The target is a phage protein with this sequence: MLDLARVKIHLKVDDDEEDQLIGGYLESAKSHVAMHCDRVLVEADPVEPEQMGLTPDVEQAILLLVGHWYANREAVVIGAAPSAVPLAVERLLWYRKRF

The starting minibinder is: SEEEEDEELLEEIDERLDEIFKHQLEEYLRRVRRKLKKLGVEDVEEKLEEVERGVRRHRREIRPELKREMFKVQKAIQR

This is the structural model for those sequences.
């Protein structure tokens, strides 16, 4: 299960001051990955082909996105600007997409 | 040192990528096998060997970029 507590461990955050912010990043990353693969992300017993689970590749993709956004949380985020992280996520999930 | 920490992080990333790729290959080949059998294709196992070689080649091609981006994100988190 990839919840807020696990994400905070990944980010090395040990207080609660940014829980709403980090929780928002987690939800956005889950949505991003689900949309990319054209599947619904579920925690257990995914029904192919419409659903996918939290396999190691999906988990890593989510953590890459959250880590990227969190590390840049104080800077101006250029949503349309080039970033290698979305490309890395796309490559990581290539074989997760529906065929 | 920072150099020792960086080397340890890169090793962790390599181990993580190995785990991810192993899992992905096993699942992908299982899905391809199921699809080929449903379509009635002969020589399923020969085609799966060809698919596996293609997947392994693609993984070698993308691995440097994945590793670099994972490293950059992790370093940015650790400040």
């Amino acid at each position: 299960m990839l919840d807020l507590a696990r994400v905070k461990i990944h980010l090395k955050v040990d207080d609660d001051e940014e829980d709403q912010l980090i929780g928002g990043y987690l939800e956005s990353a889950k949505s991003h990955v689900a949309m990319h693969c054209d599947r619904v992300l579920v925690e257990a017993d995914p029904v192919e082909p419409e659903q996918m689970g939290l396999t190691p590749d999906v988990e890593q993709a989510i953590l890459l996105l959250v880590g990227h956004w969190y590390a840049n949380r104080e800077a101006v985020v250029i949503g349309a600007a080039p970033s290698a992280v979305p490309l890395a996520v796309e490559r990581l999930l290539w074989y997760r997409k529906r065929f | 040192s920072e150099e020792e920490e960086d080397e340890e992080l890169l090793e962790e990333i390599d181990e993580r990528l190995d785990e991810i790729f192993k899992h992905q290959l096993e699942e992908y080949l299982r899905r391809v096998r199921r699809k080929l059998k449903k379509l009635g294709v002969e020589d399923v196992e020969e085609k799966l060997e060809e698919v596996e070689r293609g997947v392994r080649r693609h993984r070698r091609e993308i691995r440097p970029e994945l590793k670099r981006e994972m490293f950059k994100v992790q370093k940015a988190i650790q400040r």

All structures and binding effects here are model predictions, so experiments might show something different.

## Step 1: I20Y/H23D/Y28I

In the binder's first helix, I20 rests against target P56, D57, Q60 and L92, H23 against T55 and P56, and Y28 against Y95 and F99. Upon I20Y/H23D/Y28I, the complex is predicted to form far less readily. No reliable pose emerges, so contacts cannot show which mutation is responsible. The starting design remains the parent, the best design so far, on which the next step builds.

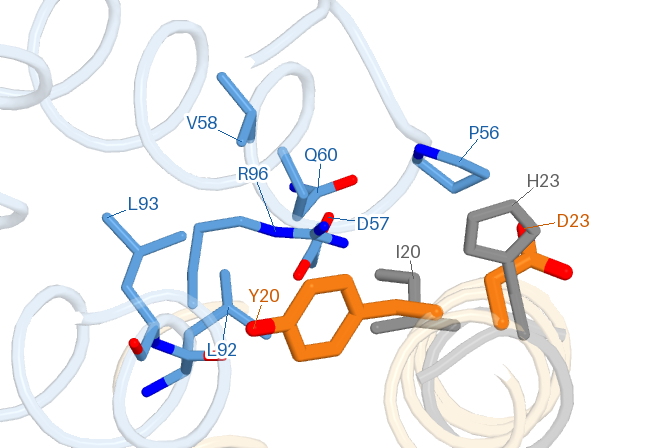
I20Y/H23D overlaid on the parent's pose near target P56, D57, Q60 and L92, with old side chains gray, new ones orange and target residues blue. Throughout, dashed lines are the polar contacts of just the one model drawn; the text follows the consensus of the predictions, so the two can differ.

## Step 2: H23Q/E27D

Binder H23 touches target T55 and P56, while E27 forms a salt bridge with target R96. When H23Q/E27D is introduced, predicted binding improves, and this becomes the parent. Q23 keeps the P56 contact, D27 both pairs with and lies against R96, and binder Q24 gains contact with target Y95. The shorter acid may let the helix sit closer, though neither mutation is tested alone.

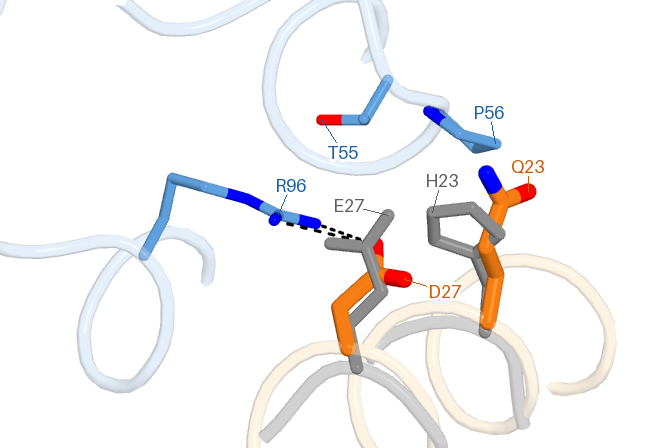
H23Q/E27D with target T55, P56 and R96.

## Step 3: E69Q

E69, in the binder's second helix, lies against target A84 and A88. Adding E69Q is expected to make binding much weaker, so the parent stays. The variant cannot be placed with confidence. Glutamine is similar in size but neutral, which suggests that the negative charge matters.

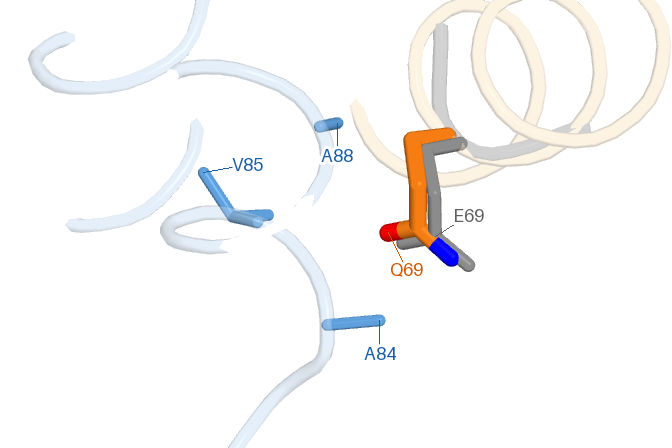
E69Q with target A84, V85 and A88.

## Step 4: Y28F/V55L/E69V

Binder Y28 and V55 share target Y95, Y28 also meets target F99, and E69 touches target A84 and A88. Upon Y28F/V55L/E69V, the modelled complex forms far less readily, and the mutations are dropped. There is no dependable pose to inspect. Losing the charge at position 69 again could contribute, as could either accompanying change.

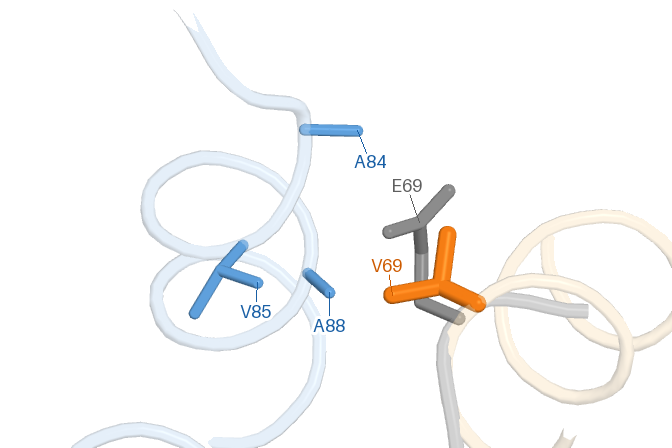
E69V overlaid on the parent's pose near target A84, V85 and A88.

## Step 5: Q23Y/Y28F/I62V

Binder Q23 contacts target P56, Y28 contacts Y95 and F99, and I62 contacts R91. When Q23Y/Y28F/I62V is introduced, predicted binding declines, and the parent is kept. All three positions retain their partners, Y23 adds target T55, and binder R30 pairs with target E48. Contacts with target A84 and H68 disappear, as does that between binder Q24 and target Y95, perhaps reflecting a small shift in seating.

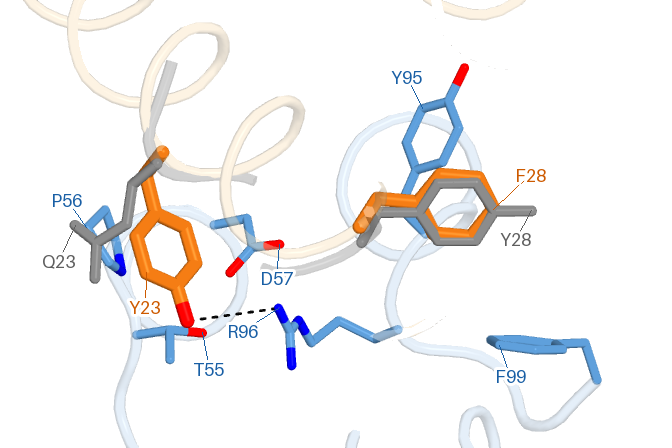
Q23Y/Y28F with target T55, P56, Y95 and F99.

## Step 6: Q24M/E65R/Q78V

Binder Q24 hydrogen-bonds to target D57 and the L92 backbone, E65 forms a salt bridge with target R91, and Q78 grazes target K12. Adding Q24M/E65R/Q78V is expected to weaken binding greatly, and the set is discarded. V78 settles against K12, but M24 makes only glancing contacts and R65 puts a positive charge beside R91. Lost hydrogen bonds and charge repulsion are both plausible causes.

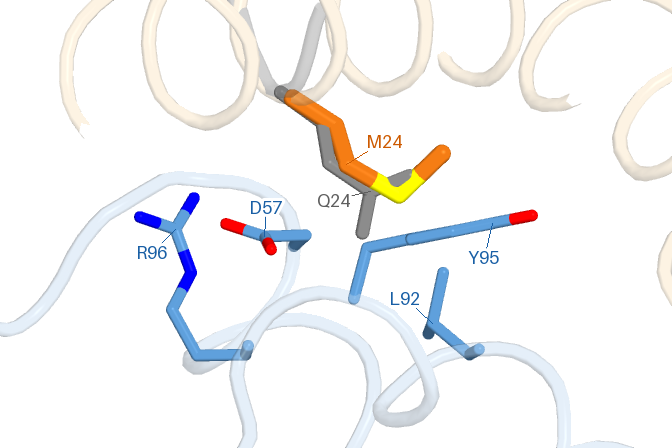
Q24M with target D57, L92, Y95 and R96.

## Step 7: Y28E/I62V/E65P

Binder Y28 lies against target Y95 and F99, while I62 and E65 meet target R91. Upon Y28E/I62V/E65P, the complex is predicted to form much less readily, leaving the parent unchanged. No trustworthy pose results. Glutamate probably suits the aromatic patch poorly, and proline both removes a salt-bridge partner and tends to disrupt helices.

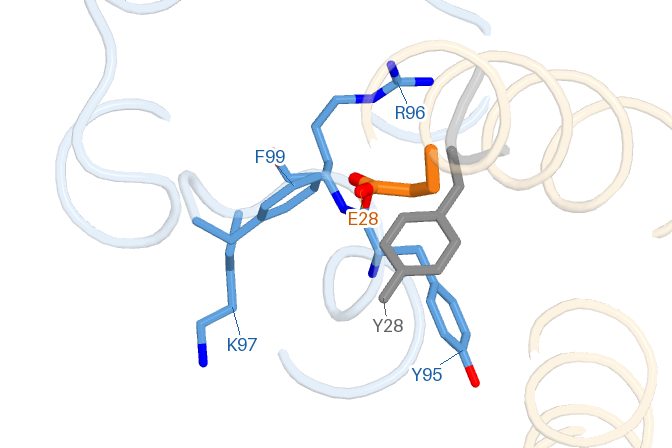
Y28E overlaid on the parent's pose near target Y95 and F99.

## Step 8: R16L/Q23S/V55A

Binder R16 pairs with target E59 and hydrogen-bonds to Q60 and the P56 backbone. Binder Q23 and V55 touch target P56 and Y95, respectively. When R16L/Q23S/V55A enters the parent, computed binding declines, so none is kept. L16 merely rests on Q60, S23 has no lasting contact, and A55 still reaches Y95. Losing arginine's polar network is a likely contributor.

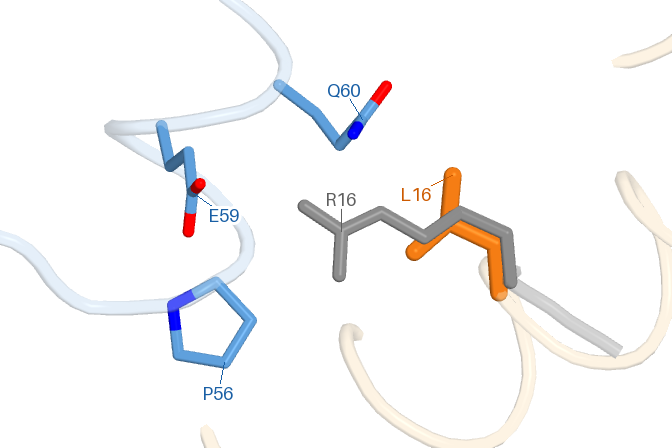
R16L with target P56, E59 and Q60.

## Step 9: D27W/H58I/L66V

Binder D27 pairs with target R96, H58 touches target W94 and hydrogen-bonds to Y95, and L66 covers target A88 and L92. Adding D27W/H58I/L66V is predicted to make binding far weaker, and the parent stands. The pose is uncertain, but the new side chains can supply neither that salt bridge nor that hydrogen bond, which may explain the loss.

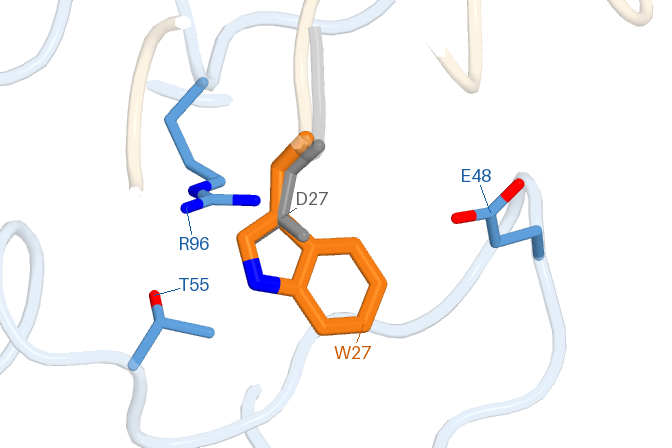
D27W overlaid on the parent's pose near target E48, T55 and R96.

## Step 10: I20Q/K35F

Binder I20 nestles among target P56, D57, Q60 and L92, and K35 lies along target F99. Upon I20Q/K35F, the modelled complex forms far less readily, and both mutations are dropped. No convincing placement is found. Polar glutamine may be a poor substitute for an enclosed isoleucine, though K35F could also be responsible.

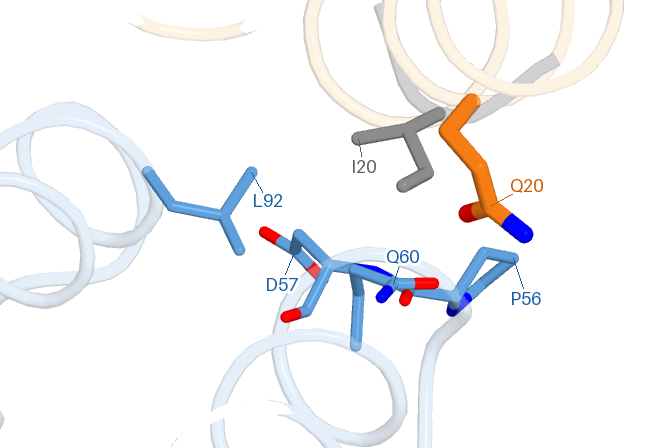
I20Q overlaid on the parent's pose near target P56, D57, Q60 and L92.

## Step 11: Q24N

Binder Q24 hydrogen-bonds to target D57 and the L92 backbone and touches Y95. When Q24N is introduced, predicted binding improves greatly, giving a new parent. N24 keeps only the D57 hydrogen bond. Binder R31 replaces R34 as the partner of target E48, and binder Q78 sits more firmly on target K12. The contacts alone do not explain so large a gain; possibly the shorter amide reaches D57 with less crowding.

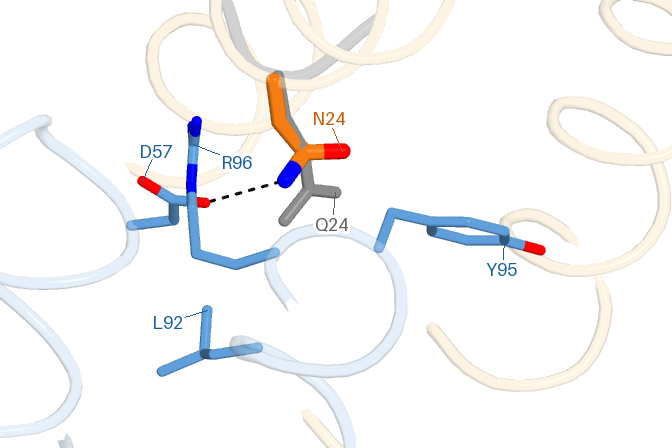
Q24N with target D57, L92, Y95 and R96.

## Step 12: E11A/R31E/K37E

Binder E11 and K37 make no steady target contact. Binder R31 pairs with target E48, touches F99 and hydrogen-bonds to the Y95 and K97 backbones, but sits near positively charged R39. Adding E11A/R31E/K37E is expected to tighten binding, and all three carry forward. E31 now pairs with target R39. It lies near target E48, a like charge, but binder R30 and R34 both form salt bridges with that acid. Better charge matching is a likely reason, although R31E is not isolated.

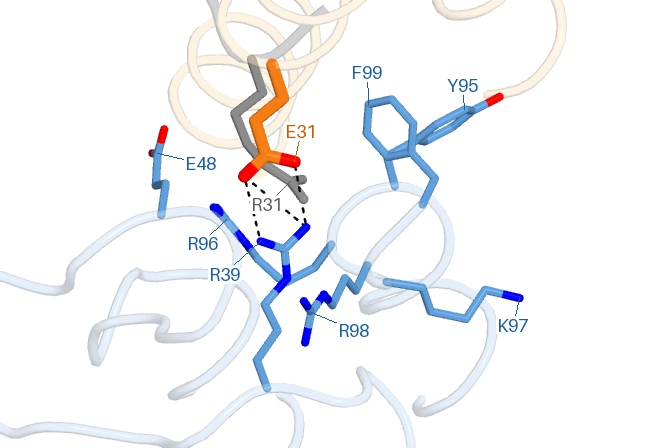
R31E with target R39, E48 and F99.

## Step 13: R30A

Binder R30 forms a salt bridge with target E48. Upon R30A, the complex is predicted to form about as readily, and the parent keeps R30. A30 makes no lasting contact, and binder E19 loses touch with target P56. The bridge seems dispensable, perhaps because binder R34 still pairs with E48.

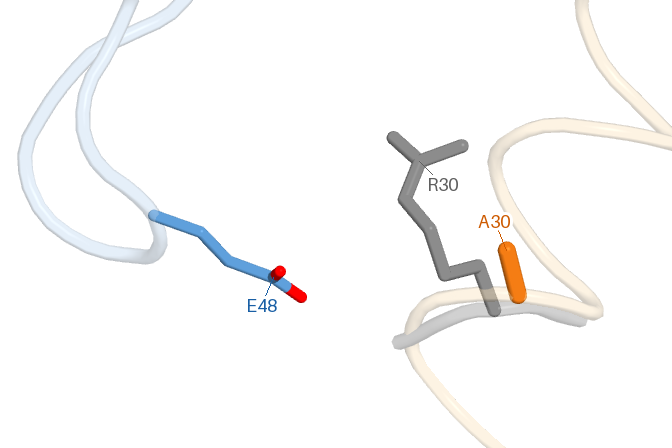
R30A with target E48.

## Step 14: L17G/K35A

Binder L17 only brushes target L92, while K35 lies against target F99 and hydrogen-bonds to its backbone. When L17G/K35A is introduced, computed binding declines sharply, so the parent stays. The variant has no reliable pose. Glycine may destabilize the first helix, and alanine lacks lysine's reach toward F99.

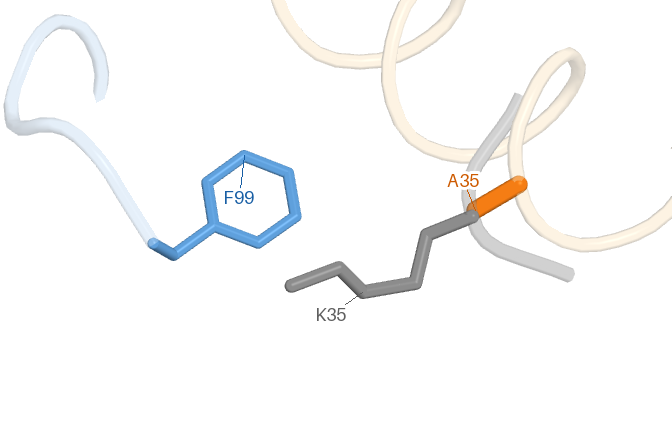
K35A overlaid on the parent's pose near target F99.

## Step 15: I20V/D27Y/R34Y

Binder I20 touches target P56, D57, Q60 and L92, while D27 and R34 pair with target R96 and E48, respectively. Adding I20V/D27Y/R34Y is expected to make binding much weaker, and the set is discarded. V20 loses P56 and L92, Y27 leans on target T55 and R96 without a salt bridge, and Y34 finds no steady partner. Reduced packing and lost charge pairs probably both contribute.

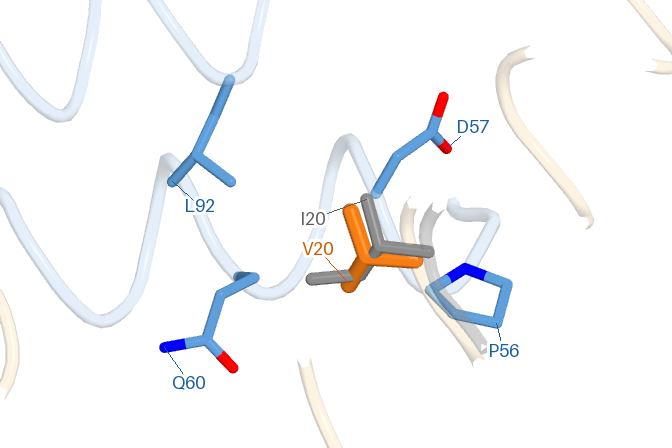
I20V with target P56, D57, Q60 and L92.

## Step 16: Q23M

In the current parent, Q23 touches target T55 and P56. Upon Q23M, the modelled complex forms less readily, so glutamine stays. M23 contacts target P56 and D57. Farther away, binder E69 gains contact with target A84 but loses its hydrogen bonds to the L87 and A88 backbones. Methionine may shift the binder enough to disturb the second helix's contacts.

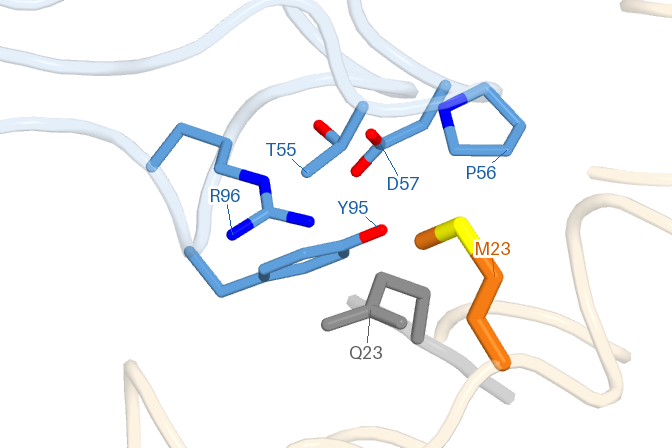
Q23M with target T55, P56 and D57.

## The resulting design

The best design carries E11A/H23Q/Q24N/E27D/R31E/K37E and is predicted to bind far better than the start: SEEEEDEELLAEIDERLDEIFKQNLEDYLREVRRKLEKLGVEDVEEKLEEVERGVRRHRREIRPELKREMFKVQKAIQR

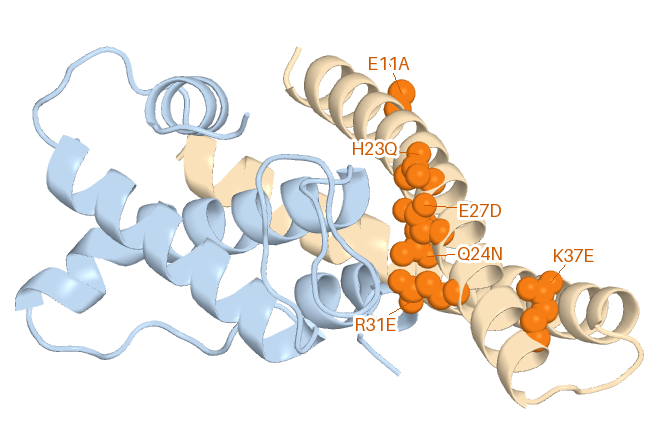
The whole final complex, with the target pale blue, the binder pale orange and side chains that differ from the start as orange spheres.

On the binder's first helix, the predictions favor arginine at 16 for target E59 and Q60, isoleucine at 20 against target P56 and L92, and glutamine at 23. The clearest single gain comes from a short amide at 24, facing target D57. Farther along, they favor complementary charges, with binder D27, E31 and R34 opposite target R96, R39 and E48, while binder Y28 and K35 cover target F99. Binder position 30 tolerates alanine.

On the second helix, the favored design keeps V55 and H58 at target Y95, I62 and E65 at target R91, and glutamate at 69 beside target L87 and A88. Hydrophobic L66, M70, V73 and I77 complete that face, though the last three are never varied.

The predictions argue most directly against glutamine at binder position 69 and methionine at 23. Combined mutations also suggest avoiding polar or resized side chains at 20, non-aromatic ones at 28, bulky aromatics at 27, a positive charge facing target R91, and glycine or proline within the helices.